A tyrosine near the end of the target's chain lies among several valines of the binder, offering them its ring while it forms a hydrogen bond with a binder glutamate. The target is a DNA-binding protein from Actinomycetes, possibly a single domain of it, and the binder is a 91-residue minibinder that meets it with a sheet of strands.

Target sequence: MLVEVEGIAKFPRSPLLAQVNTAIGRTAVRWCGDPAAGPGEYHVEWTVDEDIFWGRNAKPAVGDGPEIRPGGHCVVLRGLLSHTKDGVGMLDLDGTVILLDLADPLPDGVSGTWIELYIECERIALYPYDL

Starting binder sequence: SRSRVVIKKFGDKVLVIVIRPTKKGTIVVQVVVVKKNEDGEVVETTLLVKYIKIGGIPEILEIEEIYLSPNAEPLTEEEKRRIAEEVAKYV

Backbone model:
Amino acid sequence: MLVEVEGIAKFPRSPLLAQVNTAIGRTAVRWCGDPAAGPGEYHVEWTVDEDIFWGRNAKPAVGDGPEIRPGGHCVVLRGLLSHTKDGVGMLDLDGTVILLDLADPLPDGVSGTWIELYIECERIALYPYDL
Amino acid sequence: SRSRVVIKKFGDKVLVIVIRPTKKGTIVVQVVVVKKNEDGEVVETTLLVKYIKIGGIPEILEIEEIYLSPNAEPLTEEEKRRIAEEVAKYV
């Protein structure tokens, strides 16, 4: 995913956070690139570093289409959910695939639907890469 | 339980290797294979690679192509195997 980094901040005893602007919304997330990186555009991969518990941190979306927004104490990621033949969850976030560690098998009928993940910003990570 | 991520140049590709803790004897690795196509566009193929360790040595059980960006050419079976062999070094 191509994202605009608006700024990177270090707080005492916390991971490095980036304020990012994407085609589908703005949020703060953990930055796993160079701590001295400046504002600019970056190619990134996303990870969700938390187990997914349907009905707790993953719920049906109230609307369709990809979205990233702040949600109080968390970040909300809205995307199209699917799973592999091995039961590994996949979130299609505007063309970026994020693999999900599902704590339990998904309920029937959830795969192929729009969902929202509610994840702490420190548990969502961006890994920039150069081509 | 944070992911372990390794970013590696591999020929004309960049591999973003995401290794997650597993509860089973098999190891599942996400490999995002990134390159520029002939038109200069950034294209991605996501592989799911399964390993089993035999005597501490990872062996490839399965390679699944789970995502192909709209303008990406499919990877050949040989390319997928070479990528999975390189990725095994980090497993």
């Amino acid at each position: 995913m191509l994202v605009e980094v608006e700024g990177i901040a270090k707080f005492p005893r916390s991971p490095l956070l980036a304020q990012v602007n994407t085609a589908i919304g703005r949020t703060a997330v953990r930055w796993c690139g160079d701590p001295a990186a400046g504002p600019g555009e970056y190619h990134v991969e996303w990870t969700v570093d938390e187990d997914i518990f349907w009905g707790r941190n993953a719920k049906p979306a109230v609307g369709d289409g990809p979205e990233i927004r702040p949600g109080g104490h968390c970040v909300v990621l809205r995307g199209l959910l699917s799973h592999t033949k091995d039961g590994v969850g996949m979130l299609d976030l505007d063309g970026t695939v994020i693999l999900l560690d599902l704590a339990d098998p998904l309920p029937d009928g959830v795969s192929g639907t729009w969902i929202e993940l509610y994840i702490e910003c420190e548990r969502i990570a961006l890994y920039p890469y150069d081509l | 339980s944070r992911s372990r991520v390794v970013i590696k140049k591999f020929g004309d590709k960049v591999l973003v290797i995401v290794i997650r803790p597993t509860k089973k004897g098999t190891i599942v690795v996400q490999v995002v294979v990134v390159k520029k196509n002939e038109d200069g566009e950034v294209v991605e193929t996501t592989l799911l690679v399964k390993y089993i360790k035999i005597g501490g040595i990872p062996e490839i059980l399965e390679i699944e192509e789970i995502y192909l960006s709209p303008n990406a050419e499919p990877l050949t079976e040989e390319e997928k195997r070479r990528i999975a062999e390189e990725v095994a070094k980090y497993v």

Every complex described here is a computed model, and every binding outcome is a prediction drawn from such models, not a measurement.

The tyrosine is the target's Tyr129, flanked by Tyr127 and Leu131. The site continues across Thr47 to a nonpolar patch around Leu99, with acidic residues such as Glu45, Asp49, Asp86 and Asp101 scattered through it. Each round edits the parent, meaning the best design so far, and only a variant that ranks higher replaces it.

Round 1 changes the binder's Val16 to Leu. This valine, on the second strand, rests against the target's Glu45 and Tyr129. The edit is expected to reduce affinity, so valine stays. Leucine touches the same residues, which suggests that its extra carbon adds bulk without finding a new partner.

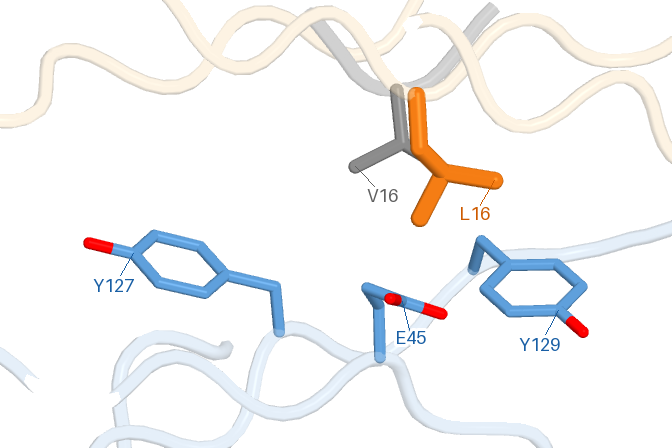
Val16 to Leu near the target's Glu45, Tyr127 and Tyr129, with the old side chain gray, the new one orange and target residues blue. In every panel, a dashed line is a polar contact in that particular model; the discussion ignores those that don't recur across predictions.

In round 2 the edit is Val5 to Phe, on the binder's first strand, where valine leans on the target's Tyr127. A large loss of affinity is predicted, and the parent stands. Phenylalanine keeps Tyr127 and reaches Glu45, but the binder's Ser3 loses its hydrogen bond to target Asp49. The ring may be too big to fit without shifting the nearby chain.

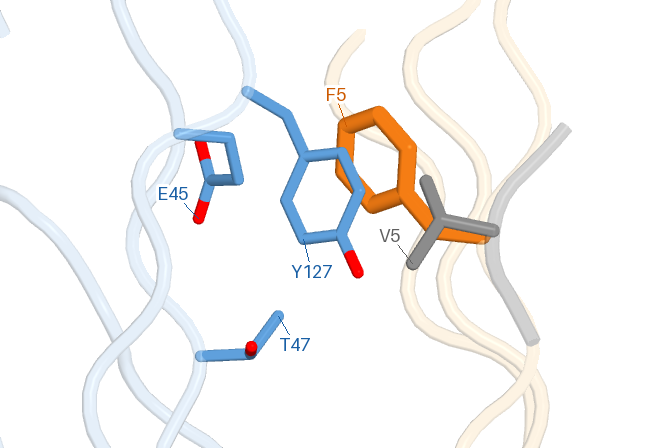
Val5 to Phe, with the target's Glu45, Thr47 and Tyr127.

Round 3 takes Ser1 to Asn at the binder's tip, which only grazes the target's Asp49. Predicted affinity holds about level, and the edit is not kept. Asparagine brushes target Asp49 and Asp51, probably too lightly to matter.

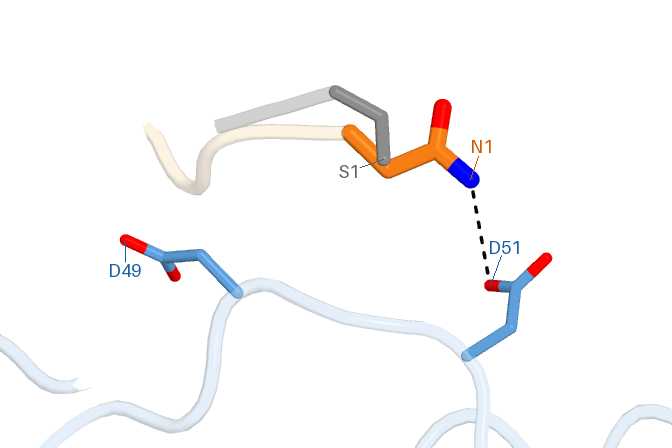
Ser1 to Asn beside the target's Asp49 and Asp51.

Round 4 changes Val14 to Trp on the second strand, where valine sits against the target's Tyr129 and Leu131. This is expected to reduce affinity sharply, so it is dropped. Tryptophan touches target Asp130 and Leu131 and hydrogen-bonds to the Asp130 backbone, but it leaves Tyr129. The new bond apparently cannot repay the loss of a compact fit against the tyrosine.

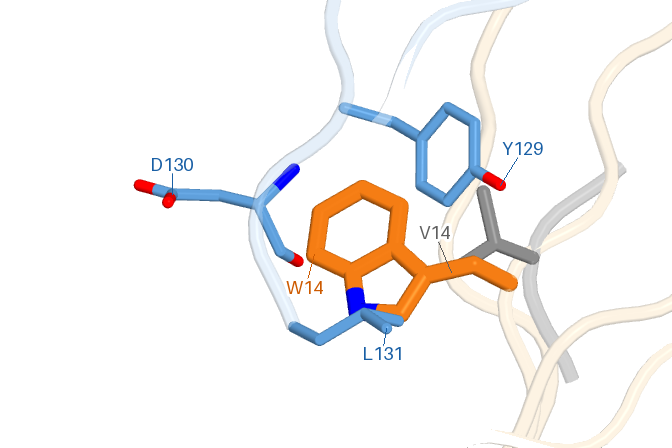
Val14 to Trp, with the target's Tyr129, Asp130 and Leu131.

Round 5 edits Ser3 to Lys in the binder's opening loop, where serine hydrogen-bonds to the target's Asp49. The edit is expected to enhance affinity, and this variant becomes the parent. Lysine lies along target Thr47 and Leu99, hydrogen-bonds to the backbone of Val48 and Leu99, and forms a salt bridge with Asp101. The binder's Arg20 gives up its own bond to the Leu99 backbone. Lysine brings both a nonpolar stem and a charged tip, so the gain may reflect better packing and need not come from charge.

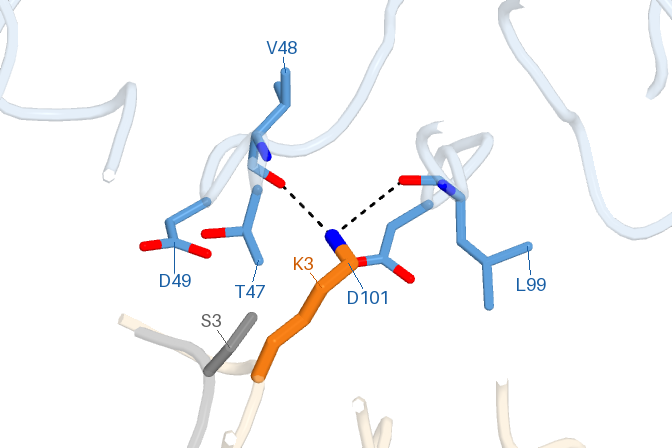
Ser3 to Lys among the target's Thr47, Val48, Asp49, Leu99 and Asp101.

Round 6 tries Ser1 to Asn on the new parent, whose serine skims the target's Arg30 and Asp49. No appreciable change in affinity is expected, and serine remains. Asparagine now hydrogen-bonds to target Asp51, but at a chain end such a bond may be worth little more than one to water.

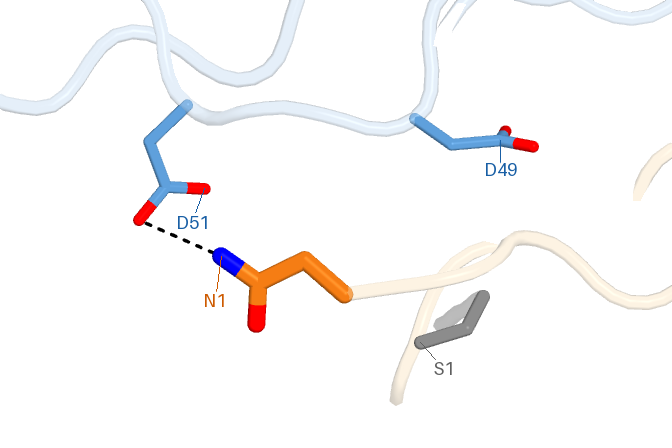
Ser1 to Asn near the target's Asp49 and Asp51, with the old binder overlaid on the new pose.

In round 7, the edit is Val34 to Ala on the third strand, where valine contacts the target's Tyr129 and Leu131. Predicted affinity rises, and Ala34 is carried forward. Alanine touches the same residues, so the contacts alone do not explain the gain. One possibility is that a smaller side chain lets the target's tail settle more comfortably.

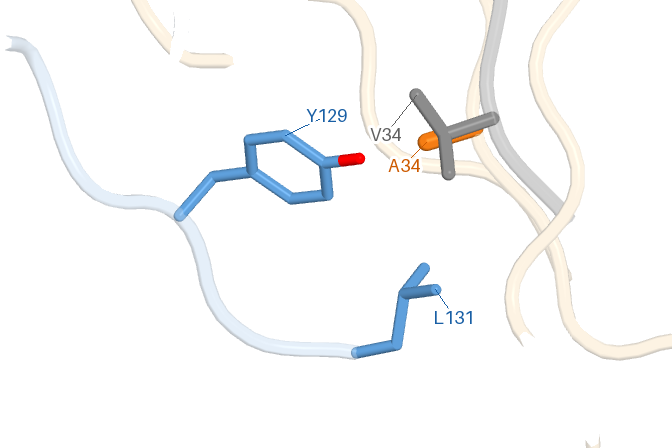
Val34 to Ala facing the target's Tyr129 and Leu131.

Round 8 combines Val5 to Met with Val42 to Met. In the parent, Val5 meets the target's Tyr127, while Val42, on the fourth strand, meets His43, Tyr129 and Leu131. Together the edits are expected to reduce affinity, and neither is kept. Met5 holds Tyr127, but Met42 loses Tyr129, and the binder's Ala34 parts from Leu131. Farther off, binder Lys24 and Thr26 gain contacts around target Lys85 and Asp86. The longer side chains may unsettle the packing at the target's tail, though neither can be blamed alone.

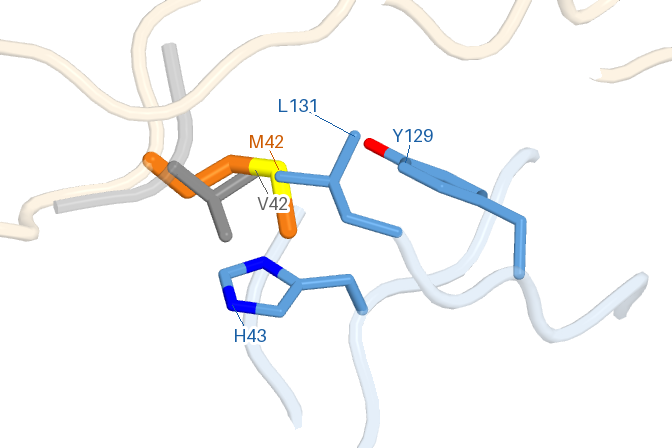
Val42 to Met, with the target's His43, Tyr129 and Leu131.

Round 9 repeats Val5 to Phe, now alongside Lys3 and Ala34, with the valine still against the target's Tyr127. Affinity is again predicted to fall steeply, and valine stays. This time the ring touches target Thr47 as well as Tyr127. The same outcome in two parents strengthens the inference that space here is limited.

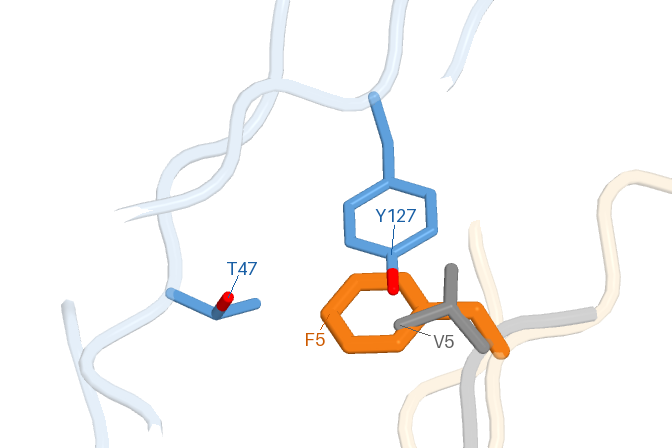
Val5 to Phe beside the target's Thr47 and Tyr127.

Round 10 shortens Glu62 to Asp on the fifth strand, where glutamate makes only glancing contact with the target's Lys85. The variant is expected to bind about as well as the parent, which is retained. Aspartate has no lasting contact with the target, and there was probably little to lose.

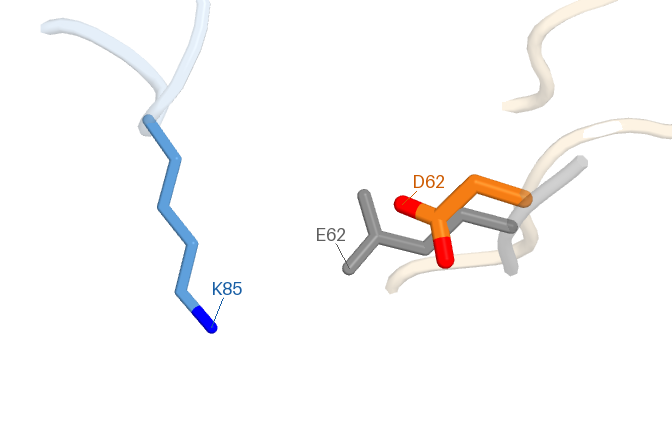
Glu62 to Asp near the target's Lys85.

Round 11 changes Glu62 to Tyr, putting a ring in place of the acid that skirts target Lys85. Predicted affinity is essentially unchanged, so the parent stays. Tyrosine rests on the target's Asp86, and the binder's Glu64 gains a hydrogen bond to the Lys85 backbone. These contacts may be too peripheral to count for much.

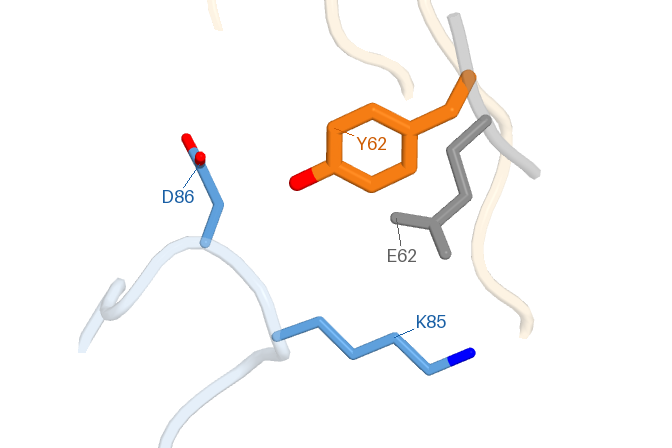
Glu62 to Tyr, with the target's Lys85 and Asp86.

Round 12 pairs Val5 to Thr with Val14 to Leu. The first valine touches the target's Tyr127, and the second its Tyr129 and Leu131. The pair is expected to leave affinity much as it was and is not adopted. Thr5 keeps Tyr127, while Leu14 keeps Tyr129 but not Leu131. Elsewhere, binder Lys3 loses its bond to the target's Val48 backbone and pairs with Asp51, binder Val18 meets target Thr47, and binder Arg20 pairs with target Asp49. Threonine resembles valine in shape and leucine is only a little larger, so both may fit, although opposing effects could also cancel.

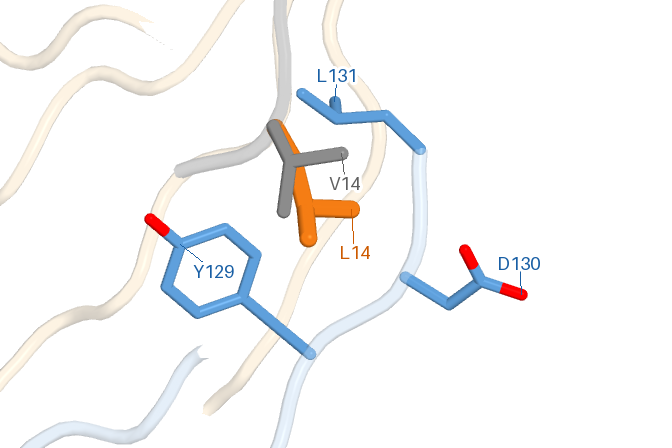
Val14 to Leu beside the target's Tyr129, Asp130 and Leu131.

In round 13 the edit is Glu62 to Ser, again replacing the residue at the fringe of target Lys85. The prediction shows no real shift in affinity, and glutamate remains. Serine makes no stable contact. With acidic, aromatic and small polar side chains all ranking alike, this position seems to contribute little.

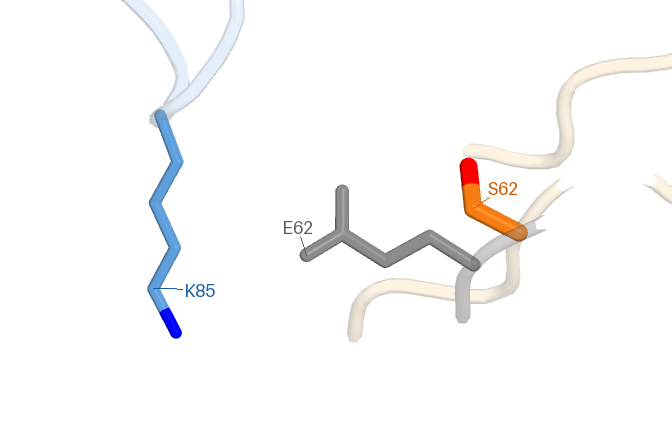
Glu62 to Ser near the target's Lys85.

Round 14 takes Lys50 to Thr on the fourth strand, where lysine lies against the target's Asp86 and forms a salt bridge with it. Affinity is expected to stay about the same, and the parent is kept. Threonine hardly reaches Asp86. Meanwhile, the binder's Lys3 trades its bonds to target Val48 and Asp101 for ones to Asp49 and Tyr127. Either the lost bridge is worth little or the rearrangement makes up for it.

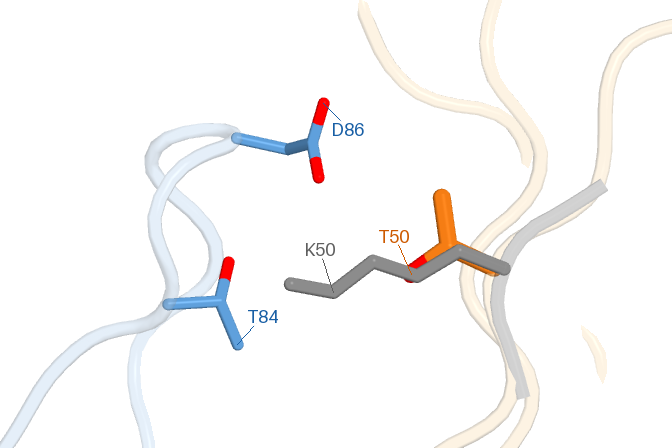
Lys50 to Thr, with the target's Thr84 and Asp86.

Round 15 changes Ser1 to Met, where serine now lightly touches the target's Asp49 and Glu50. The edit is neutral for predicted affinity and is set aside. Methionine brushes those residues plus target Asp51 and Asp101, an acidic surface that probably offers it no nonpolar seat.

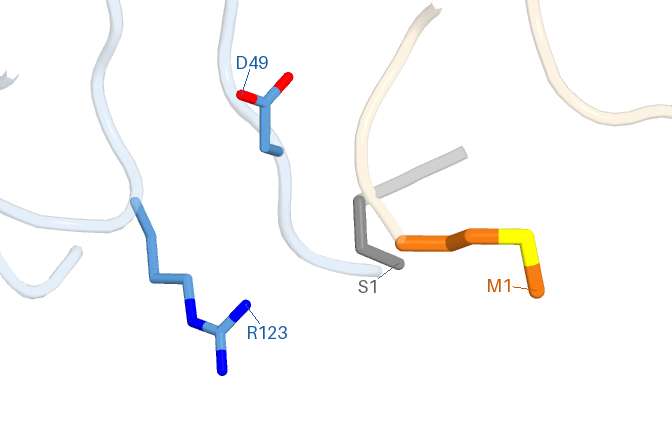
Ser1 to Met near the target's Asp49 and Arg123.

Round 16 trims Lys3 to Ala. In this parent, lysine lies on the target's Thr47 and Leu99, bonds to the Val48 backbone and pairs with Asp101. Little change in affinity is expected, and lysine stays. Alanine keeps Thr47 and makes a backbone hydrogen bond to target Asp49, while the binder's Arg20 takes up bonds to the backbone of target Val48 and Leu99. The arginine appears to cover for the missing lysine, a reminder that a well-connected residue can still be replaceable.

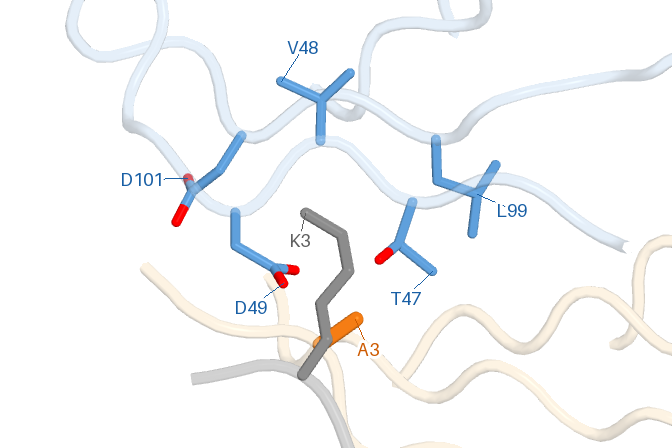
Lys3 to Ala among the target's Thr47, Val48, Asp49, Leu99 and Asp101.

Round 17 joins Arg20 to Met, on the second strand, with Tyr67 to Lys, on the fifth. The arginine forms a salt bridge with the target's Asp101, and the tyrosine rests on its Gly95. The combination is expected to enhance affinity, and both edits enter the parent. Met20 nestles against target Val88, Leu99, Leu100 and Asp101, while Lys67 touches Gly95 and Val97 and forms a salt bridge with Asp92. Binder Val18 gains target Thr47 and binder Lys23 bonds to the target's Ala103 backbone, though Lys3 loses its bridge to Asp101. Methionine plausibly suits the nonpolar patch and lysine the acid beside it, but their shares of the gain cannot be separated.

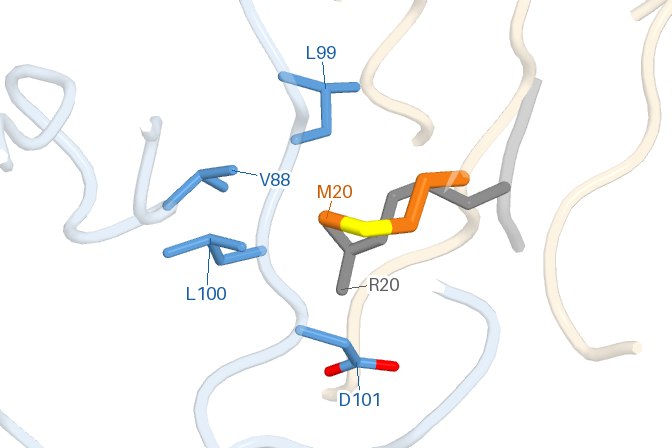
Arg20 to Met, with the target's Val88, Leu99, Leu100 and Asp101.

Round 18 edits Lys67 to Thr, replacing the side chain that engages target Asp92, Gly95 and Val97. Predicted affinity stays close to the parent's, so lysine is retained. Threonine loses the salt bridge and merely skims Val97. That this costs so little hints that Met20 supplies more of the preceding gain, although it has not been tried alone.

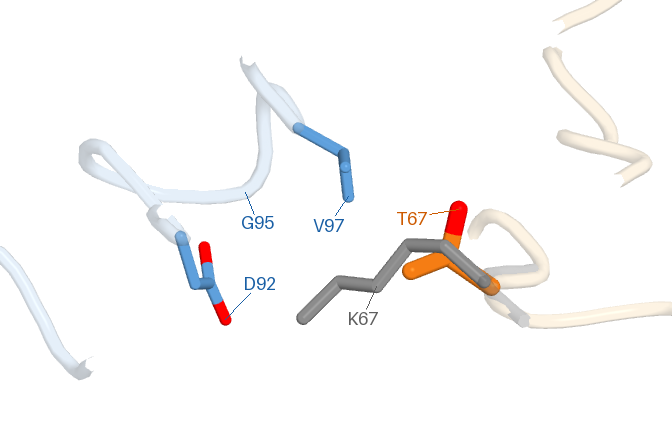
Lys67 to Thr beside the target's Asp92, Gly95 and Val97.

Round 19 combines Lys3 to Glu with Ala34 to Lys. Lys3 touches the target's Leu99 and bonds to the backbone there and at Val48, while Ala34 sits against target Tyr129 and Leu131. These edits are expected to reduce affinity, and the parent stands. Glu3 loses those contacts and brings a negative charge close to target Asp49. Lys34 keeps alanine's partners, adding a salt bridge to target Glu45 and a hydrogen bond to Tyr129, yet binder Val14 and Val42 lose Tyr129 and Val18 loses Thr47. Repulsion at position 3, crowding at position 34 or both could be responsible.

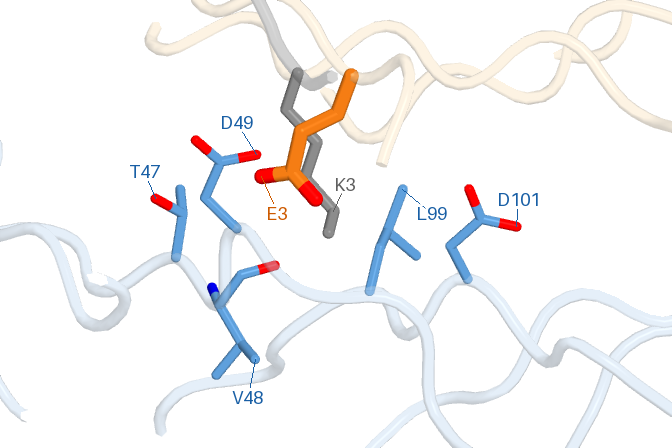
Lys3 to Glu among the target's Thr47, Val48, Asp49, Leu99 and Asp101.

The best design overall is the variant from round 17, carrying Ser3 to Lys, Arg20 to Met, Val34 to Ala and Tyr67 to Lys. Together these edits are expected to enhance affinity greatly over the starting design.

Final binder sequence: SRKRVVIKKFGDKVLVIVIMPTKKGTIVVQVVVAKKNEDGEVVETTLLVKYIKIGGIPEILEIEEIKLSPNAEPLTEEEKRRIAEEVAKYV

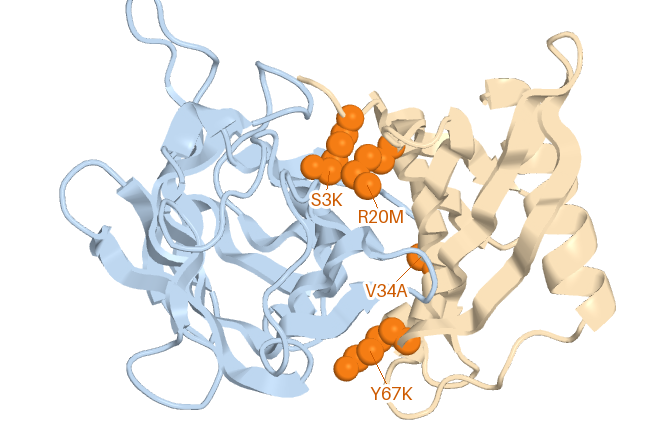
The final complex, with the target pale blue, the binder pale orange and the side chains that differ from the start as orange spheres.

Against this target, the predictions favor compact side chains facing Tyr127, Tyr129 and Leu131: valine at binder positions 5, 14, 16 and 42, and alanine at 34. Large aromatic rings at 5 or 14 bring the heaviest predicted losses, and even leucine at 16 is disfavored, as are paired methionines at 5 and 42. Threonine at 5 with leucine at 14 is tolerated.

Over the target's Val88 and Leu99, the models favor a flexible nonpolar methionine at binder position 20, with either lysine or threonine at 67. At position 3 they prefer lysine to serine, though alanine does about as well while Arg20 is present. An acid at 3 combined with a long side chain at 34 is best avoided. Positions 1, 50 and 62 are indifferent to the edits tried, and an added hydrogen bond or salt bridge is by itself a poor guide. What the predictions favor most consistently is close, uncrowded packing on the target's tyrosines and leucines.